# Interface mutations in a minibinder against ParE

The binder covers a surface of the plasmid stabilization protein ParE, from Pseudomonadota, formed by the N-terminal strand, the two helices that follow it and nearby loops. This surface mixes nonpolar side chains with arginines and glutamates.

Target sequence: MTLPYILTRSAAADLRNIVRYSIQTWGEAQCRAYVAQIESAATEVALSKGVFRTRDDLYPGLRVKWVGQHFIFCLPQVGQPALILAILHERMEMVDRLKSRLK

Starting binder, a helical protein of 93 residues: MTLYERFLAEMGHLIDLNDPDEVLETYKYYAALEIGLEAVRRQRRRGDASDRAVRRDFRRAYRRELADYDEDLTDDDVLFYYLFFLARFFRLQ

Structure prediction before any mutation:
């Protein structure tokens, strides 16, 4: 089974925190729907499908995809699945958090 | 060949094998997809592929598989990996 992307350790932690918050706030059914939205958006941006922005000012080739209340940060890789570097809430300081993950 | 050995054969060139946290985290996602698919197949063969039946099957199999790799796996962790599997599974339908 092949994924179009790989979650970095940090992005996986972001997603786990989103799931925890969503279950506590909206319940499991709503969380399931939101996880499906995020997974679908991550797949699209990894495959260069759908709408997303390129933020070369933050890192060369960096793609940013909005979904629900979050931004997905995706770095394509030559000959490899894309990297999902972060899944950050839209109100977070994305520059500071992203810089620590790009090092 | 064990599931872990298959994981390394399929995914090992895509991850940093010198970073044990990255390896384990990636394996948890890989295992969730494989174990989830098998849980669906098993429950379909038994005539009860309801979410409840599949989730129960997944939880048991996933905990058994990860027992040797992560003894701190919580019920919330298992639920998270099940929801990830479901999101992926329904998109492939």
């Amino acid at each position: 089974m092949t994924l179009p992307y790989i979650l970095t350790r940090s992005a996986a932690a972001d997603l786990r925190n989103i799931v925890r918050y969503s279950i506590q706030t909206w319940g499991e059914a709503q969380c399931r729907a939101y996880v499906a939205q995020i997974e679908s958006a991550a797949t699209e941006v990894a495959l260069s499908k759908g709408v997303f922005r390129t933020r070369d000012d933050l890192y060369p080739g960096l793609r940013v995809k909005w979904v629900g209340q979050h931004f997905i940060f995706c770095l394509p890789q030559v000959g490899q699945p894309a990297l999902i570097l972060a899944i950050l809430h839209e109100r977070m300081e994305m520059v500071d958090r992203l810089k620590s993950r790009l090092k | 060949m064990t599931l872990y050995e298959r994981f390394l054969a399929e995914m090992g060139h895509l991850i940093d094998l010198n970073d044990p946290d990255e390896v384990l985290e990636t394996y948890k996602y890989y295992a969730a997809l494989e174990i989830g698919l098998e849980a669906v197949r098993r429950q379909r063969r038994r005539g009860d592929a309801s979410d409840r039946a599949v989730r129960r099957d997944f939880r048991r199999a996933y905990r058994r598989e990860l027992a040797d790799y992560d003894e701190d796996l919580t019920d919330d962790d298992v639920l998270f990996y099940y929801l990830f599997f479901l999101a992926r599974f329904f998109r492939l339908q």

All structures and binding outcomes here are predictions, and none has been measured. Each trial makes one mutation in the parent sequence, meaning the best design so far.

## 1. D76F

D76F replaces an aspartate in binder helix 4 that has no consistent contact with ParE. Our model suggests that it greatly enhances recognition of the target. Phe76 lies against target Arg16, Val19 and Arg20, probably burying the valine and the nonpolar stems of the arginines, which a short carboxylate covers poorly. The mutation is carried forward.

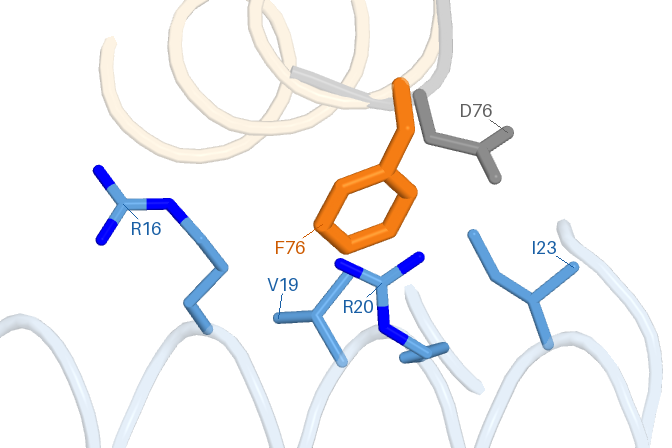
D76F, with the old side chain in gray, the new one in orange, and target Arg16, Val19, Arg20 and Ile23 in blue. Only one of the repeated predictions is pictured each time, with dashes for its possible hydrogen bonds; a bond that most other predictions lack is treated as absent in the text.

## 2. D51E

D51E lengthens an acidic side chain in binder helix 3 that forms a salt bridge with target Arg32. Set against the parent sequence, the variant is predicted to be an equivalent binder. Glu51 keeps the bridge, so either length appears adequate. Asp51 stays.

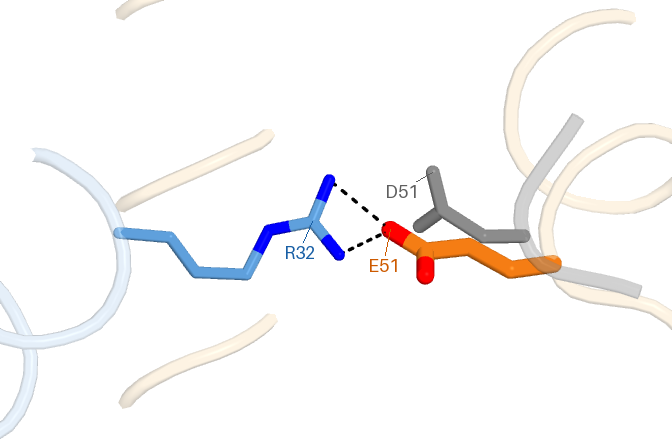
D51E beside target Arg32.

## 3. F80E

F80E removes a ring in binder helix 4 that rests on target Leu15, Arg16 and Val19. With F80E in place, predicted binding falls sharply. Glu80 still reaches Arg16 and Val19 but loses Leu15. Placing a charge on this nonpolar patch likely costs more than the nearby arginine can repay.

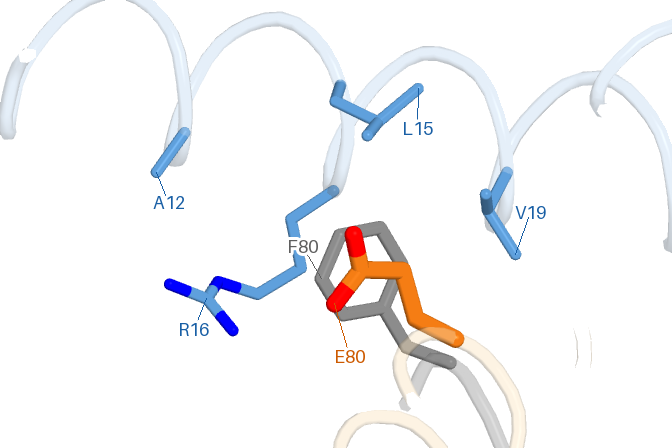
F80E with target Ala12, Leu15, Arg16 and Val19.

## 4. A87I

A87I enlarges an alanine in binder helix 4 that sits against target Val35, Ala36 and Glu39. Versus the parent sequence, the variant is expected to bind much more weakly. Ile87 touches the same residues, so the contacts alone do not explain the loss. The helices may approach too closely for a branched side chain.

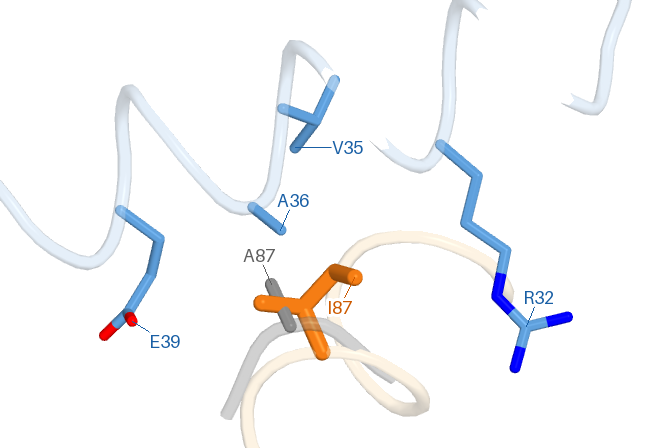
A87I with target Arg32, Val35, Ala36 and Glu39.

## 5. T26Q

T26Q replaces a threonine in binder helix 2 that only grazes target Ile6. The model suggests that it strongly enhances recognition. Gln26 hydrogen-bonds to the backbone of target Leu7, plausibly because its longer side chain can reach the strand. Elsewhere, binder Phe84 gains contact with target Tyr5, while binder Arg88 loses its salt bridge to target Glu39. T26Q joins D76F in the parent sequence.

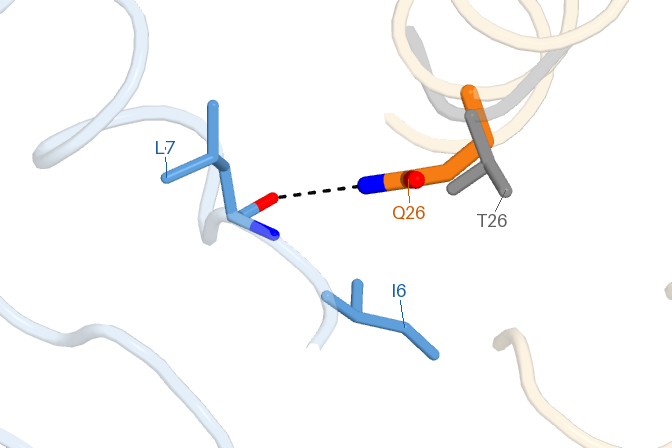
T26Q beside target Ile6 and Leu7.

## 6. R55K

R55K alters a residue in binder helix 3 that forms a salt bridge with target Glu28. The variant is modelled as a binder on a par with the parent sequence. Lys55 makes the same bridge, suggesting that either positive group serves. Arg55 is retained.

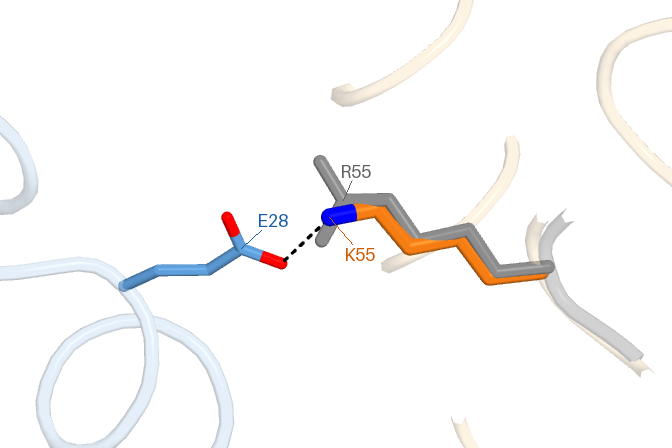
R55K beside target Glu28.

## 7. E22D

E22D shortens a glutamate in binder helix 2 that brushes target Leu7 and Arg9. With E22D in place, computed binding stays about level. Asp22 keeps only a marginal contact with Arg9, and the extra length of glutamate probably contributes little. The parent sequence is unchanged.

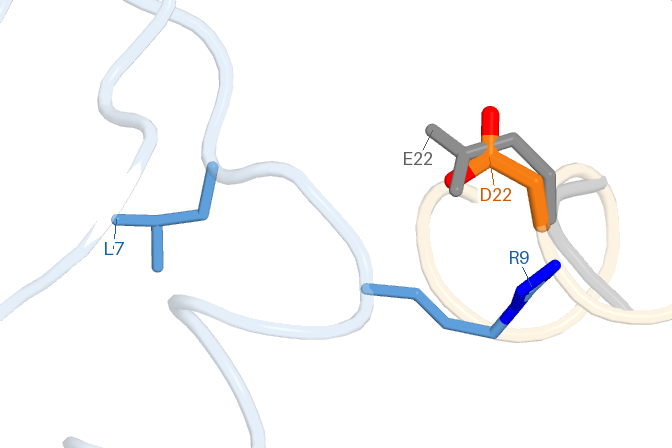
E22D near target Leu7 and Arg9.

## 8. F80D

F80D puts a short acid in place of the binder ring that covers target Leu15, Arg16 and Val19. Relative to the parent sequence, the variant is predicted to bind far more weakly. It cannot be placed reliably on ParE, so its contacts are unknown. As with glutamate, the likely cause is the exchange of nonpolar surface for charge.

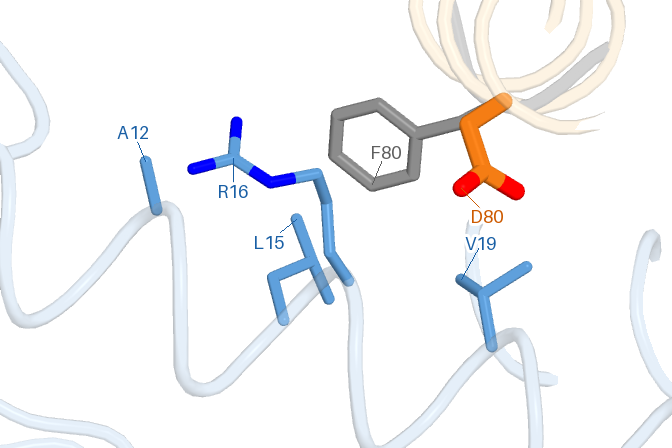
F80D superimposed on the pose of the parent sequence, with target Ala12, Leu15, Arg16 and Val19.

## 9. R91N

R91N replaces an arginine in binder helix 4 that forms a salt bridge with target Glu39 and a hydrogen bond with target Thr43. Our model suggests little effect on recognition. Asn91 only skims target Glu39 and Ser40, but binder Arg88 takes over both polar interactions, which may compensate. Arg91 stays.

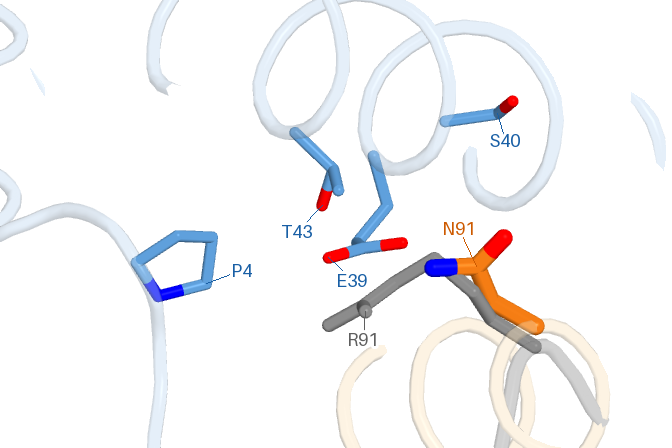
R91N with target Pro4, Glu39, Ser40 and Thr43.

## 10. F80W

F80W enlarges the binder ring that lies on target Leu15, Arg16 and Val19. Set against the parent sequence, the variant is predicted to be a much weaker binder. Trp80 keeps these partners, but binder Leu79 loses target Ile23 and Glu28, and binder Phe84 loses target Glu39. The larger indole may wedge helix 4 away from the surface, suggesting that size matters here alongside hydrophobicity.

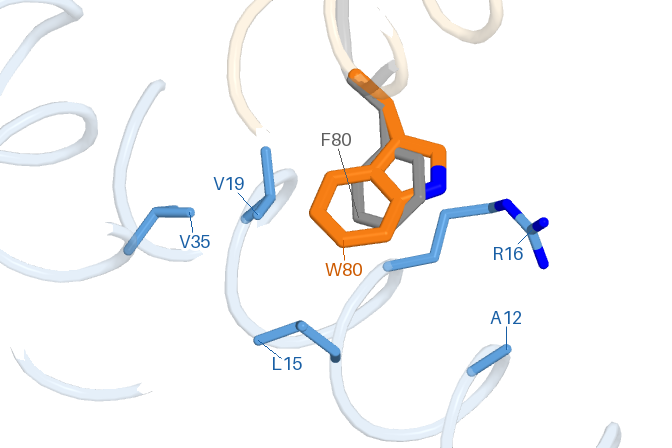
F80W with target Ala12, Leu15, Arg16, Val19 and Val35.

## 11. F84L

F84L trims a residue in binder helix 4 that contacts target Tyr5, Leu7, Leu15 and Glu39. With leucine in place, modelled binding holds roughly steady. Leu84 only lightly touches target Leu15 and Val35, so the ring's broader contacts appear dispensable. The parent sequence keeps Phe84.

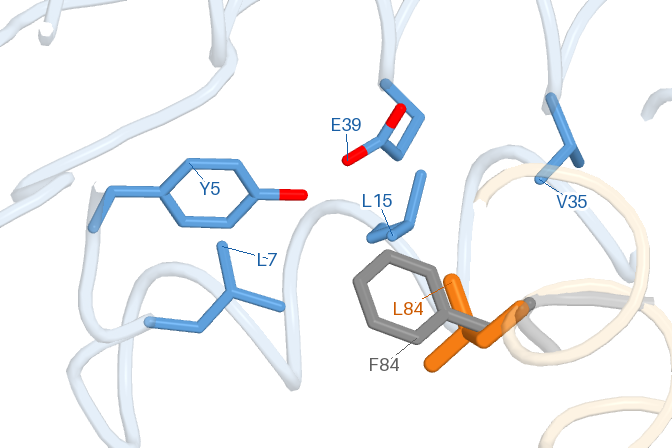
F84L with target Tyr5, Leu7, Leu15, Val35 and Glu39.

## 12. E22P

E22P introduces proline into binder helix 2, where glutamate makes glancing contact with target Leu7 and Arg9. The variant is expected to bind far more weakly than the parent sequence. Pro22 has no persistent target contact, and the salt bridge from binder Asp19 to target Arg9 is among the interactions lost. Since aspartate is tolerated here, the cause may be proline's constrained backbone disturbing the local geometry.

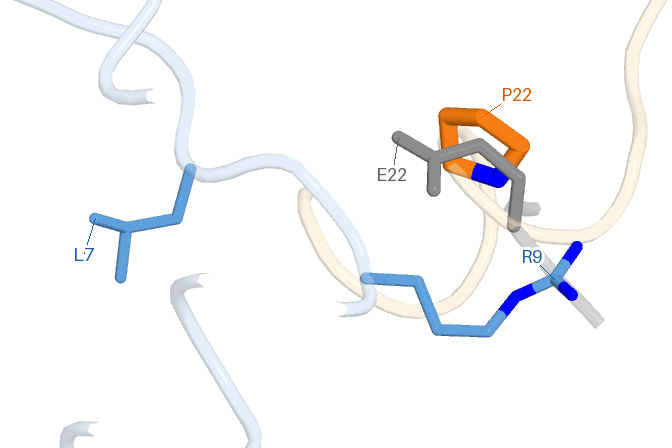
E22P near target Leu7 and Arg9.

## 13. A87W

A87W places a bulky ring where the binder's alanine meets target Val35, Ala36 and Glu39. The model suggests that it severely hinders recognition. Trp87 trades Ala36 for target Leu15, while binder Leu79 and Phe84 lose contacts. Together with A87I, this points to a space suited only to a small side chain.

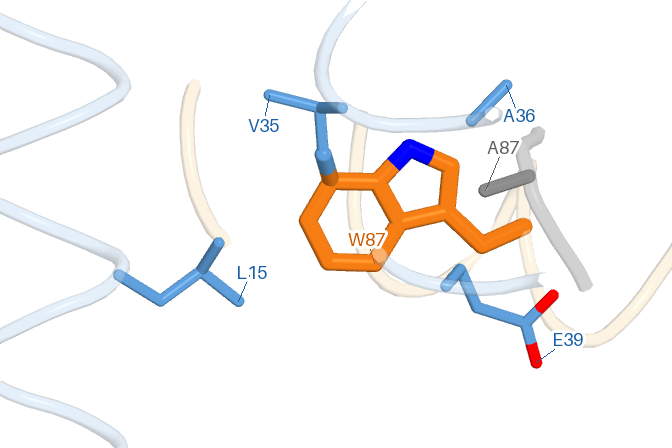
A87W with target Leu15, Val35, Ala36 and Glu39.

## 14. H13Q

H13Q changes a histidine in binder helix 1 that just reaches target Gln80. The variant is computed to be about as good a binder as the parent sequence. Gln13 makes no lasting contact, consistent with a peripheral position. His13 is retained.

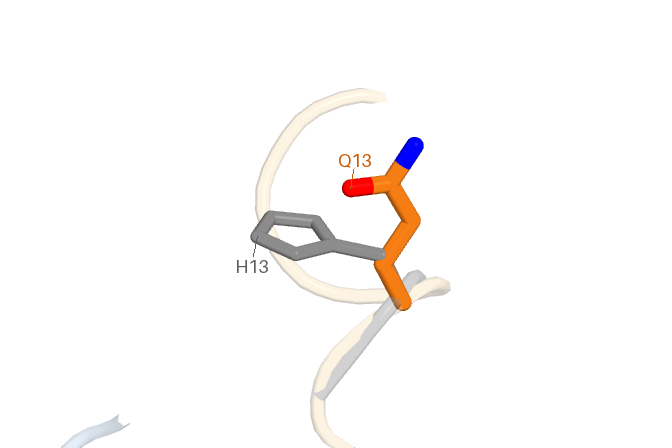
H13Q, with no target residue close enough to be drawn.

## 15. D21E

D21E extends an aspartate in binder helix 2 that leans on target Arg9. With D21E in place, predicted binding stays about level. Glu21 preserves the contact, perhaps because the flexible arginine accommodates either length. Asp21 stays.

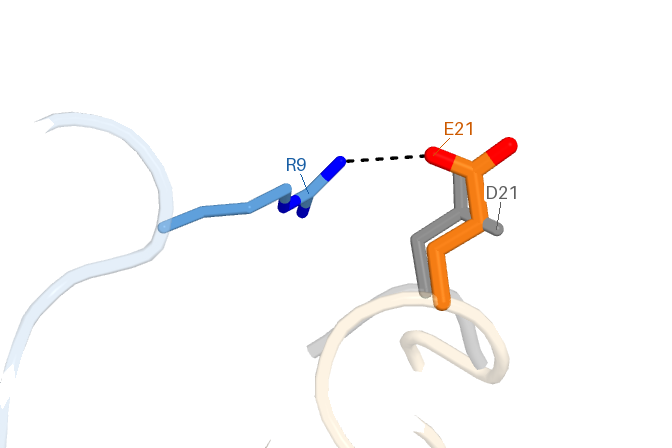
D21E beside target Arg9.

## 16. R88V

R88V replaces an arginine in binder helix 4 that, in the current parent sequence, touches target Glu39 without forming a salt bridge. The variant is predicted to bind more tightly than its parent. Val88 contacts target Leu3 as well as Glu39. Nearby, binder Leu33 engages target Met1 and Leu3, and binder Glu34 hydrogen-bonds to the Met1 backbone. A compact nonpolar residue may let the target's N-terminus settle against the binder, outweighing contacts lost by binder Met11 and Phe84. The mutation is carried forward.

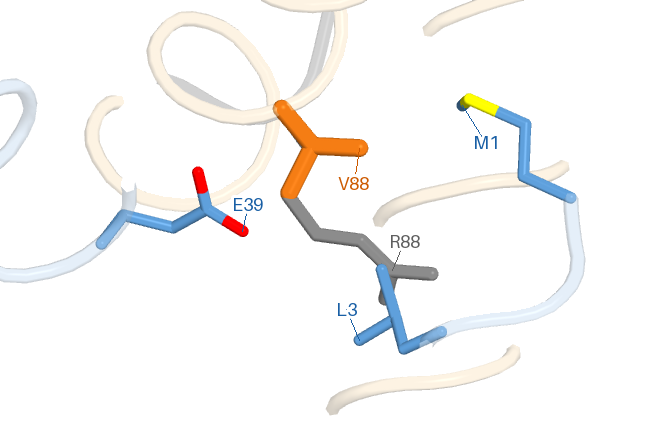
R88V with target Met1, Leu3 and Glu39.

## 17. V88F

V88F enlarges the binder valine that contacts target Leu3 and Glu39. Our model suggests that it hinders recognition. Phe88 touches target Met1 and Leu3 but leaves Glu39, and binder Leu33 and Glu34 lose their hold on Met1. The ring probably displaces the N-terminus from the position that valine allows.

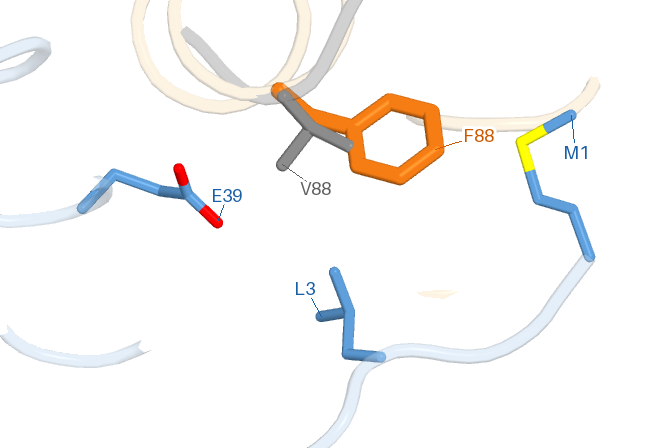
V88F with target Met1, Leu3 and Glu39.

## 18. F84M

F84M substitutes a flexible chain for the binder ring that now rests on target Leu3 and Tyr5. Against the parent sequence, the variant is predicted to be an equivalent binder. Met84 contacts target Leu15 instead, while binder Tyr29 picks up Leu3 and hydrogen-bonds to Tyr5, possibly offsetting the change. Phe84 is retained.

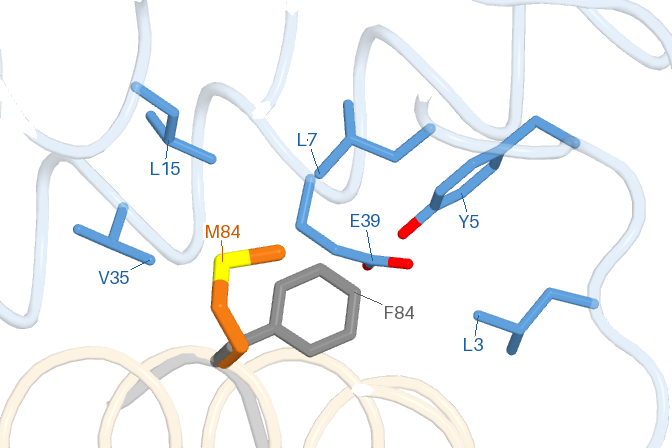
F84M with target Leu3, Tyr5, Leu7, Leu15, Val35 and Glu39.

## 19. F76M

F76M replaces the binder ring that spans target Arg16, Val19, Arg20 and Ile23. With methionine in place, computed binding is essentially level. Met76 keeps only Ile23, so the contacts do not explain the tolerance. Nonpolar character may matter more here than aromaticity. Phe76 stays.

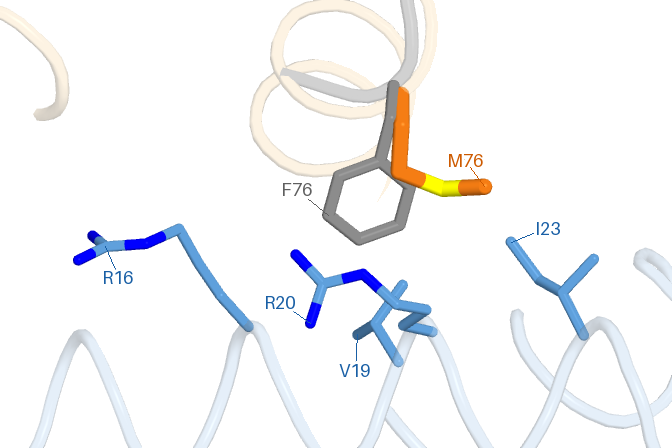
F76M with target Arg16, Val19, Arg20 and Ile23.

## The best design

The best design combines D76F, T26Q and R88V. Its interface is modelled with confidence, and it is predicted to bind far better than the starting binder.

Final sequence: MTLYERFLAEMGHLIDLNDPDEVLEQYKYYAALEIGLEAVRRQRRRGDASDRAVRRDFRRAYRRELADYDEDLTDFDVLFYYLFFLAVFFRLQ

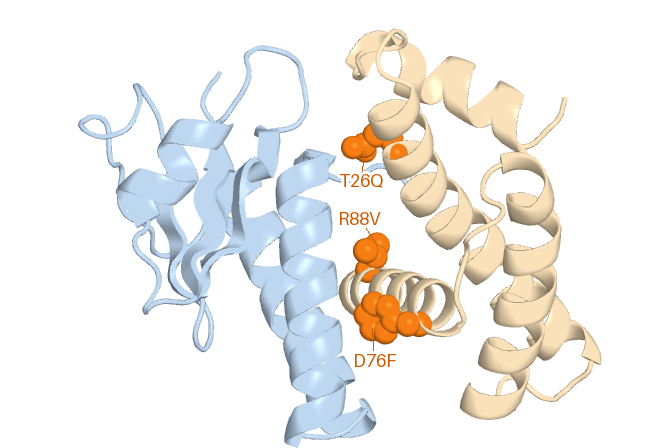
The final complex, with ParE in pale blue, the binder in pale orange and the side chains that differ from the start as orange spheres.

## What ParE wants from a binder

The predictions favor a closely fitted nonpolar face on binder helix 4. They prefer phenylalanine at position 80 over target Leu15 and Val19, alanine at 87 against target Val35 and Ala36, phenylalanine or methionine at 76, and a compact valine at 88 beside target Leu3. In binder helix 2, they favor glutamine at 26, which reaches the backbone of the target strand.

Binder position 84 accepts leucine or methionine, positions 21, 22, 51 and 55 accept the charge-preserving mutations tried, and 13 and 91 accept an amide side chain. The predictions argue against acids or tryptophan at 80, bulky residues at 87, aspartate at 76, arginine or phenylalanine at 88, and proline at 22.